Minibinder design against a Myxococcia BolA/IbaG family protein

The starting design was a 92-residue helical minibinder, set mainly against the helical face of a BolA/IbaG family iron-sulfur metabolism protein from Myxococcia.

Target sequence: MSVHLTTYSGDINDAIRTAITAKLPDAVVEVGGGGGHWTLVVTSAAFAGQSMLASHRLVMAAIAHLMAGDGAPVHAVDKLTTRTP

Starting binder: QSYLEELIDIVNGLEAFYYNGYEDFVSKKQLDKLYDVTDKNENDMEKIVKELKKIVKDMKKFKEFKSEEAKKSYSQILKKSYDLIEKVEKSQ

Computed backbone of the complex, before any changes:
């Protein structure tokens, strides 16, 4: 496995994780995918009592700045899962 | 799986498209309205898809894409939206 070809998780993975934990300090974030198309599993107590839609909106709002514009490092979140601990 | 889960997938796609720079296709106001209608009527998919239909109608007025990726995203959003709308309307 070439580290260069199979690893999309460097600074972008950290940026996603940082953005989400800035909004949801207790969050545990699992990041998959790469090349602009990401899958996310976010676990946080903040989702308790929230609808699935409201939970997804919180995550999407947190990473919105990473999705901005042409060539954004997060072009799409192909799958988003939100969980309570 | 559920109609609500299918809607949420569409909404996530719409938000990504909006943030990618396609706010002419779907505005923040339209997205906020869809969120509001969905939250207030989560057991009434007919009300929700009525709002989704308005967004799709407005979105179709625009055809300029900066990339093939954006064009594919647009096509997927439309297909998923039409599929959900049809399912909800036929379940009457």
């Amino acid at each position: 496995m070439s580290v260069h070809l199979t690893t999309y998780s460097g600074d972008i993975n950290d940026a996603i994780r940082t953005a989400i934990t800035a909004k949801l300090p207790d969050a545990v974030v699992e990041v998959g995918g790469g090349g602009g198309h990401w899958t996310l599993v976010v676990t946080s107590a903040a989702f308790a009592g929230q609808s699935m839609l409201a939970s997804h909106r919180l995550v999407m709002a947190a990473i919105a700045h990473l999705m901005a514009g042409d060539g954004a490092p997060v072009h799409a979140v192909d799958k988003l899962t939100t969980r309570t601990p | 799986q559920s109609y609500l889960e299918e809607l949420i997938d569409i909404v996530n796609g719409l938000e990504a498209f909006y943030y990618n720079g396609y706010e002419d296709f779907v505005s923040k106001k339209q997205l906020d309205k869809l969120y509001d209608v969905t939250d207030k009527n989560e057991n009434d998919m007919e009300k929700i898809v009525k709002e989704l239909k308005k967004i799709v109608k407005d979105m179709k007025k625009f055809k300029e894409f900066k990339s093939e990726e954006a064009k594919k995203s647009y096509s997927q959003i439309l297909k998923k939206s039409y599929d959900l709308i049809e399912k909800v309307e036929k379940s009457q």

Binder helix 1 ran along target M52, L53, H56, M60, A64 and M67. Helix 2 covered target L53 and R57, and helix 4 reached target H37 and H75. All structures and binding outcomes here were predicted, not measured. Mutations always refer to the binder, and each variant was built on and compared with the baseline, the best design up to that point.

1. G21→Y with Y35→W came out far behind in the prediction. Y35 in helix 2 had rested on target L53 and R57, and loop residue G21 had grazed target G69. The variant could not be placed reliably, so its contacts offered no explanation, though either larger ring may have been hard to accommodate.

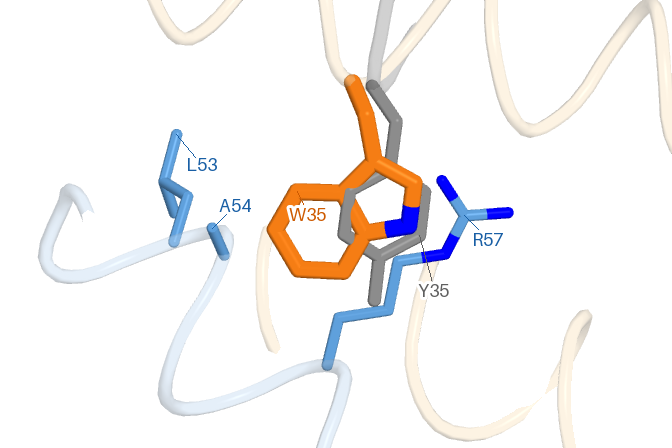
Y35→W beside target L53, A54 and R57, with the old side chain gray, the new one orange and target residues blue. These views use one predicted model apiece and draw its polar contacts as dashes; only those that persist from model to model count as bonds in the text.

2. Y19→W, N20→Q and E23→K were expected to make a weaker binder. W19 kept the tyrosine's contacts, and loop position 23 stayed off the target. Q20 still bonded to target H75 but lost the hydrogen bond to the target M67 backbone, while binder N12 lost its bond to target H56. Those losses may explain the decline.

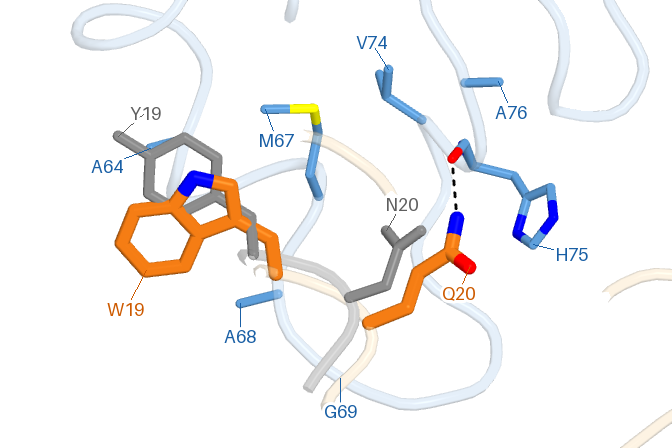
N20→Q and Y19→W near target A64, M67, G69 and H75.

3. I8→L with N20→A came out ahead in the prediction and became the baseline. L8 touched target M52, L53 and H56 as isoleucine had, while A20 gave up the asparagine's hydrogen bonds. Binder D9 gained a salt bridge to target K79 and binder E69 a backbone bond to target H75, but the Y19 bond to target G69 and the D32 bridge to target R57 disappeared. This mixed exchange did not clearly explain the gain.

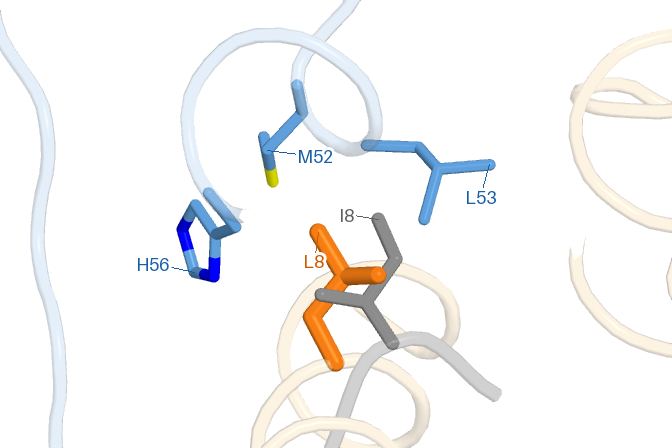
I8→L against target M52, L53 and H56.

4. The prediction put E42→D, A70→I and S73→N far behind. In helix 4, N73 lost the serine's hydrogen bond to target H75, and I70 only brushed target D70. Loop residue D42 made no lasting contact. Binder E5, D9 and E69 also lost interactions, apparently outweighing gains at E15 and Y19.

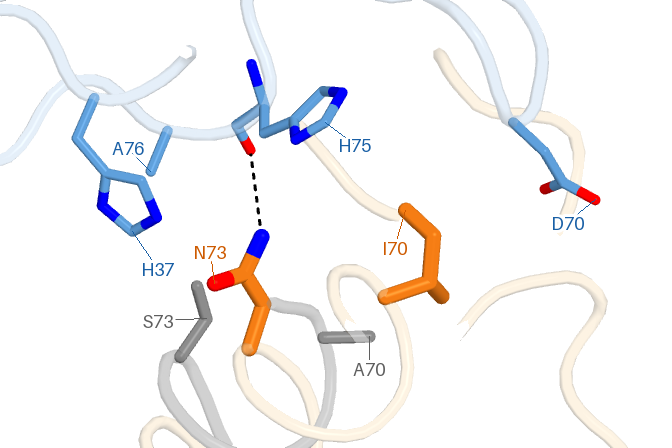
S73→N and A70→I near target H37, D70, H75 and A76.

5. D9→E with E42→Q gave what was expected to be a weaker binder. The longer acid at position 9 no longer formed a salt bridge with target K79, and position 42 remained marginal. Binder D32 regained its bridge to target R57, but E69 lost its bond to target H75. Neither mutation could be blamed alone.

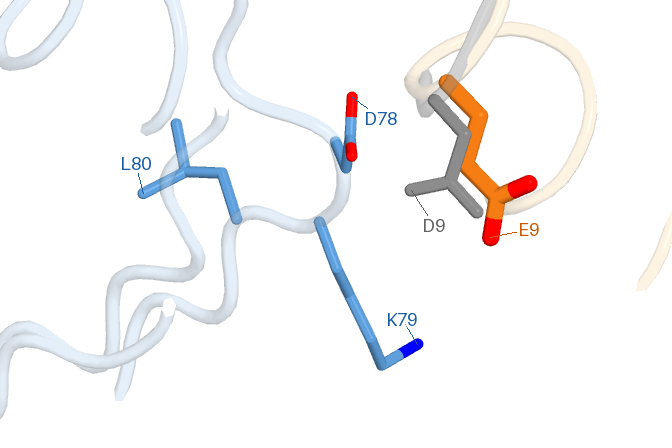
D9→E beside target D78, K79 and L80.

6. Y19→F, E69→A and K79→R came out ahead in the prediction and were carried forward. Without the hydroxyl, the ring at 19 reached target M60 as well as A64 and M67, a plausible match for this nonpolar patch. A69 still lay against target H75, and binder R79 stayed off the interface. Binder E15 gained a salt bridge to target R57, and K72 met target H37.

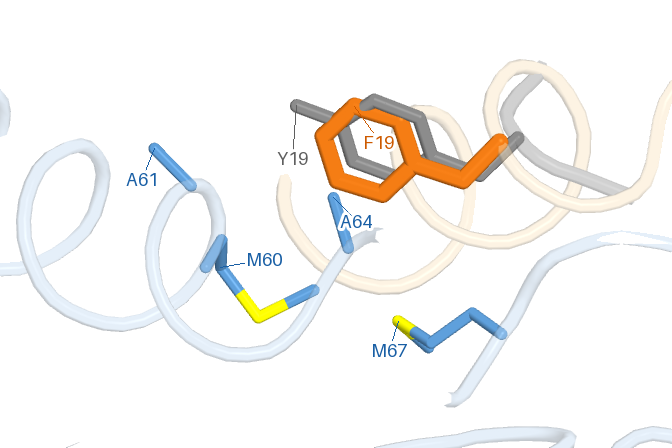
Y19→F among target M60, A61, A64 and M67.

7. With A20→E, Y35→H and K80→Y, the design was expected to be a much weaker binder. No dependable bound structure emerged. The mutations put a charge near target M67, A68 and G69, shrank the ring covering target L53, and removed the lysine that had bonded to the target D78 backbone. Any of these could have mattered.

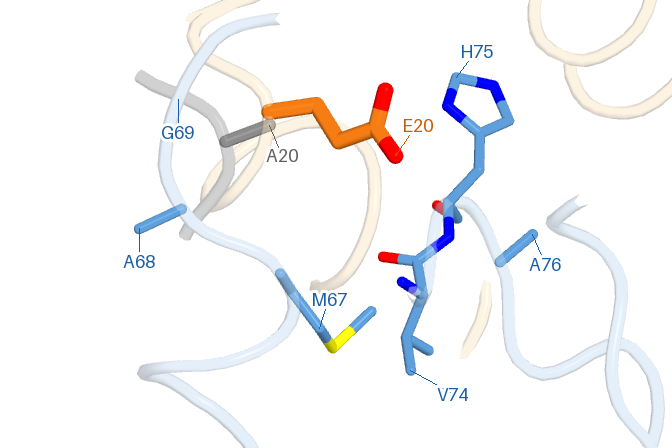
A20→E near target M67, A68, G69 and H75.

8. V11→G, A16→E and K72→R fell far behind in the prediction. E16 touched more of the target than alanine had and bonded to the target V77 backbone, but burying an acid beside target M60 and M67 was probably costly. G11 lost a light contact with target L53 and may have destabilized helix 1. R72 only skimmed target H37.

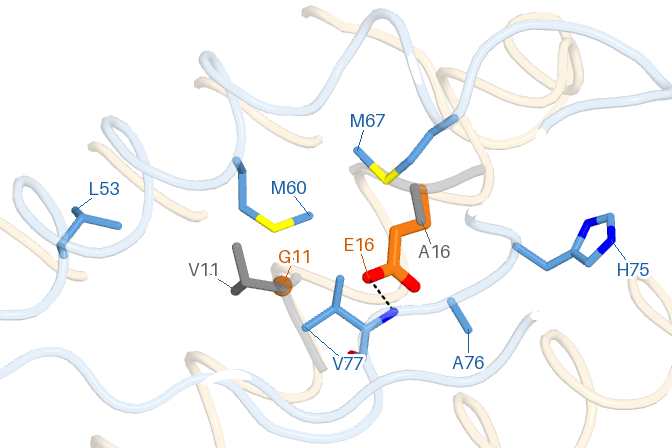
A16→E and V11→G with target L53, M60, M67 and V77.

9. L8→I, A20→N and Q76→E finished about level in the prediction, and the baseline stayed. The reversion at 8 kept the same contacts, and N20 again bonded to target M67 and H75. However, E76 lost faint contacts with target H37 and D78, binder D9 lost its salt bridge, and binder K28 sat near the like charge of target R57. Gains and losses may have cancelled.

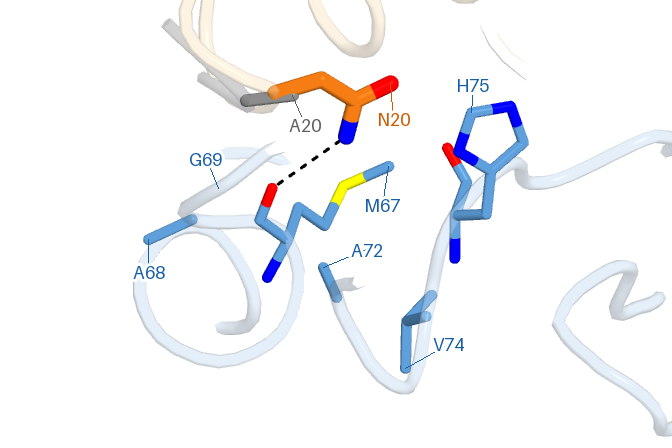
A20→N beside target M67, G69 and H75.

10. D9→E, E15→F and T38→I were expected to give a stronger binder and formed the next baseline. F15 traded a salt bridge with target R57 for nonpolar contact across target M60, A64 and M67. I38 offered target L53 a more hydrophobic neighbor, and binder L4 met target M52. E9 again lost the bridge to target K79, so nonpolar coverage seemed the likelier source of the gain.

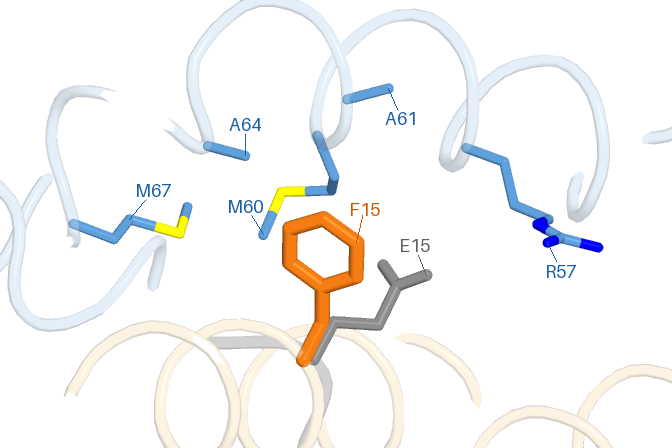
E15→F among target R57, M60, A64 and M67.

11. L4→N, L8→F and F19→Y came out well behind in the prediction. Polar N4 largely let go of target M52, as did binder E5, which paired with target K79 instead. F8 and Y19 kept their predecessors' partners. Uncovering the methionine may have hurt, as may the added bulk at 8.

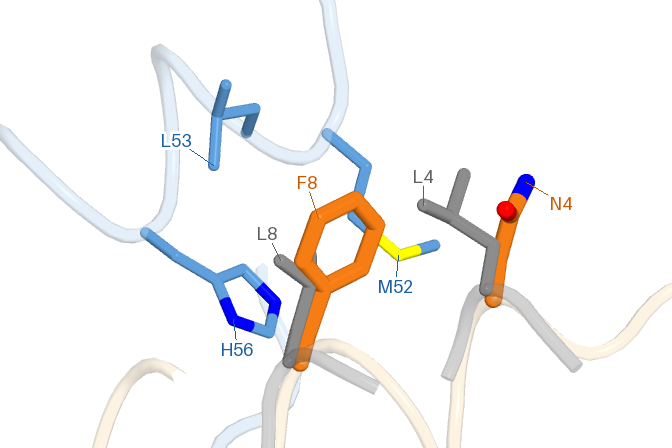
L8→F and L4→N against target M52, L53 and H56.

12. A much weaker binder was expected from E9→S, A20→I and Y35→S. S35 kept target L53 but lost R57, I20 pressed against target A64, M67 and A68, and S9 left the interface. The binder shifted, separating L4 and E5 from target M52 and L8 from target L53. Added bulk at 20 or the missing ring at 35 could have unseated it.

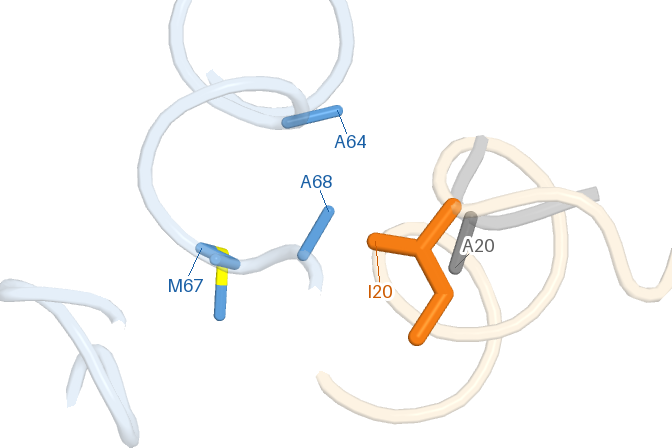
A20→I near target A64, M67 and A68, with the old binder overlaid on the new pose.

13. K66→R, S73→V and D83→K moved ahead in the prediction and were kept. Loop residue R66 added a salt bridge to target D70, where lysine had only made contact. V73 settled against target H75, which serine had by then merely grazed. Both changes plausibly secured this edge of the interface, while K83 stayed clear of the target.

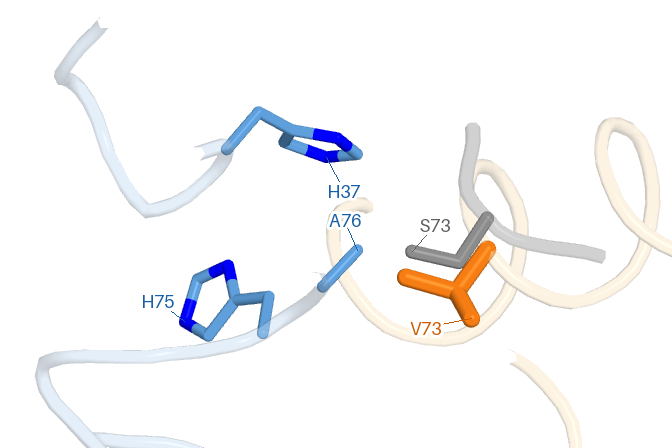
S73→V beside target H37, H75 and A76.

14. E9→K, Y22→H and A69→S were expected to bind much more weakly. S69 loosened the alanine's contact with target H75, loop residue H22 lost a slight touch on target D70, and K9 brought a positive charge to a position that had bordered target K79. Binder L4 and E5 also left target M52, suggesting a disturbance across the interface.

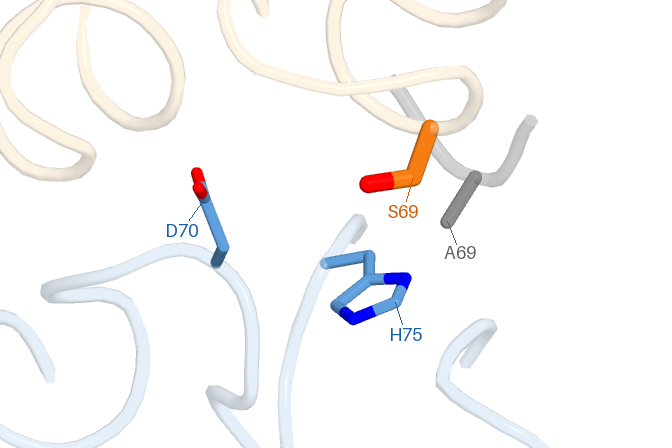
A69→S near target D70 and H75.

15. L8→V, F19→M and S67→D landed far behind in the prediction. V8 and M19 kept the same target partners, so the contacts did little to explain the drop. Smaller or more flexible side chains may have filled those sites less well, and D67 put an acid in the loop facing target D70.

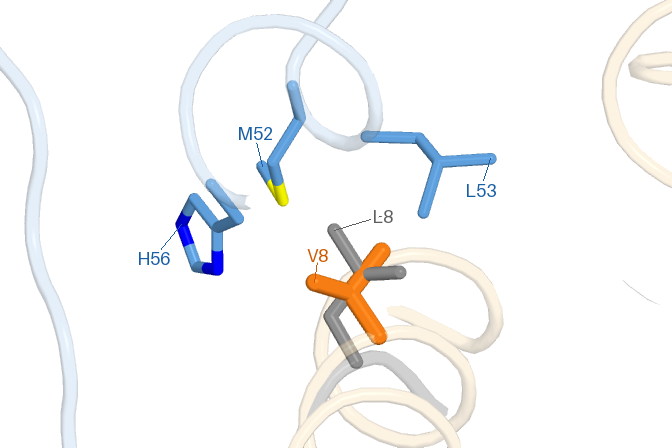
L8→V against target M52, L53 and H56.

16. Y3→F, D44→N and S67→A produced a binder expected to be stronger, which became the baseline. A67 nestled against target D70, which serine had only brushed, and binder A20 gained a backbone hydrogen bond to target G69. That suggested a closer fit to the target loop, although F3 and N44, both off the interface, could have helped indirectly.

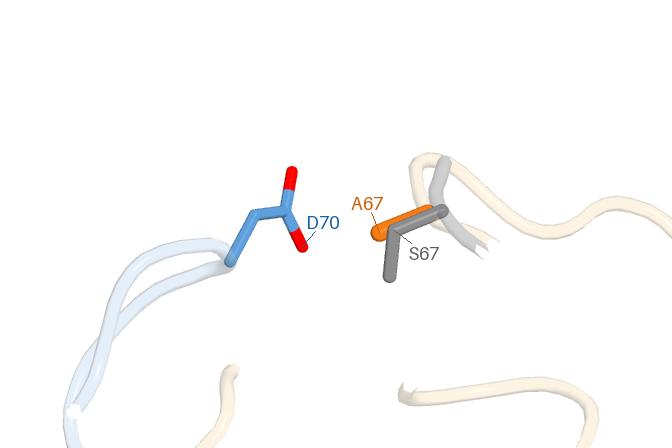
S67→A beside target D70.

17. L4→Y, F19→L and E42→Q came out behind in the prediction. Y4 held target M52 less closely than leucine had, and Q42 remained peripheral. L19 kept target A64 and M67 and bonded to the target G69 backbone, but binder A20 lost its own bond there and A16 lost target M67. Looser contact with the methionines may have been the cost.

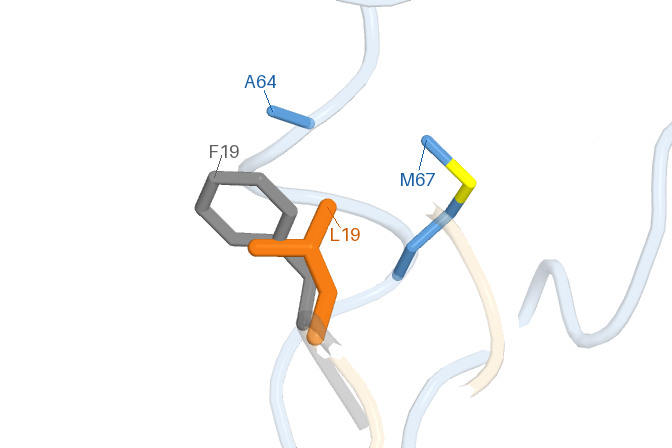
F19→L against target A64 and M67.

18. L8→W, N12→I and D39→R were expected to make a far weaker binder. Its placement was too uncertain to read contacts from. Tryptophan may have overfilled the site at target M52, L53 and H56, and isoleucine could not supply the N12 hydrogen bond to target H56. D39 in helix 2 had made only light contact with target S51 and L53.

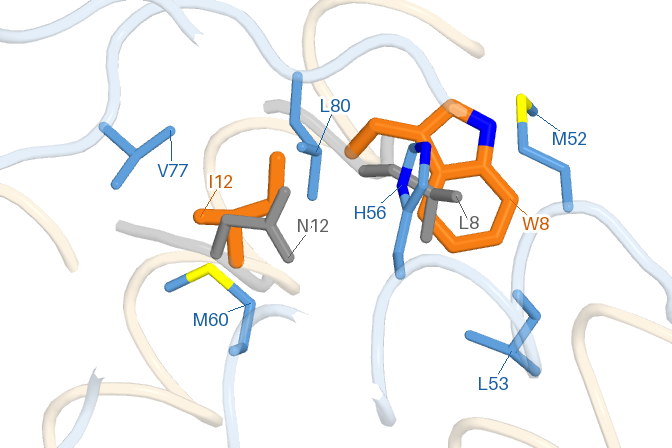
N12→I and L8→W near target M52, L53, H56 and M60.

The best design was variant 16, which carried the mutations of variants 3, 6, 10 and 13 as well. It came out far ahead of the start in the prediction, with a confidently modelled interface.

Final binder: QSFLEELLEIVNGLFAFYFAGYEDFVSKKQLDKLYDVIDKNENNMEKIVKELKKIVKDMKKFKEFRAEAAKKVYSQILRKSYKLIEKVEKSQ

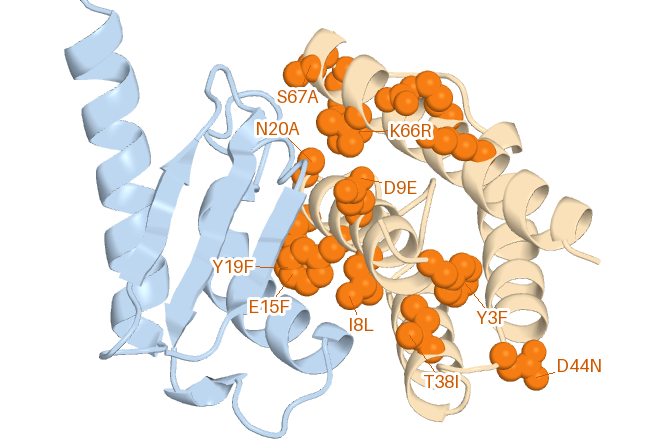
The final complex, with the target pale blue, the binder pale orange and side chains that differ from the start as orange spheres.

The predictions favored nonpolar coverage of the target's helical face: leucine at binder position 4 on target M52, leucine or isoleucine at 8 against target M52, L53 and H56, and phenylalanines at 15 and 19 with a small A16 over the target M60, A64 and M67 patch. Binder N12 supplied a hydrogen bond to target H56, while Y35 and I38 covered target L53. Position 20 did best with alanine or asparagine. At the edge, the favored design set binder R66 and A67 against target D70, A69 and V73 against target H75, and K72 against target H37.

The predictions disfavored variants that replaced Y35, put aromatic rings or valine at 8, added acids at 16, 20 or 67, enlarged position 20 beyond asparagine, or uncovered target M52. Salt bridges to target R57 and K79 appeared dispensable. Because mutations were always tested in groups, these preferences for individual positions remained inferences.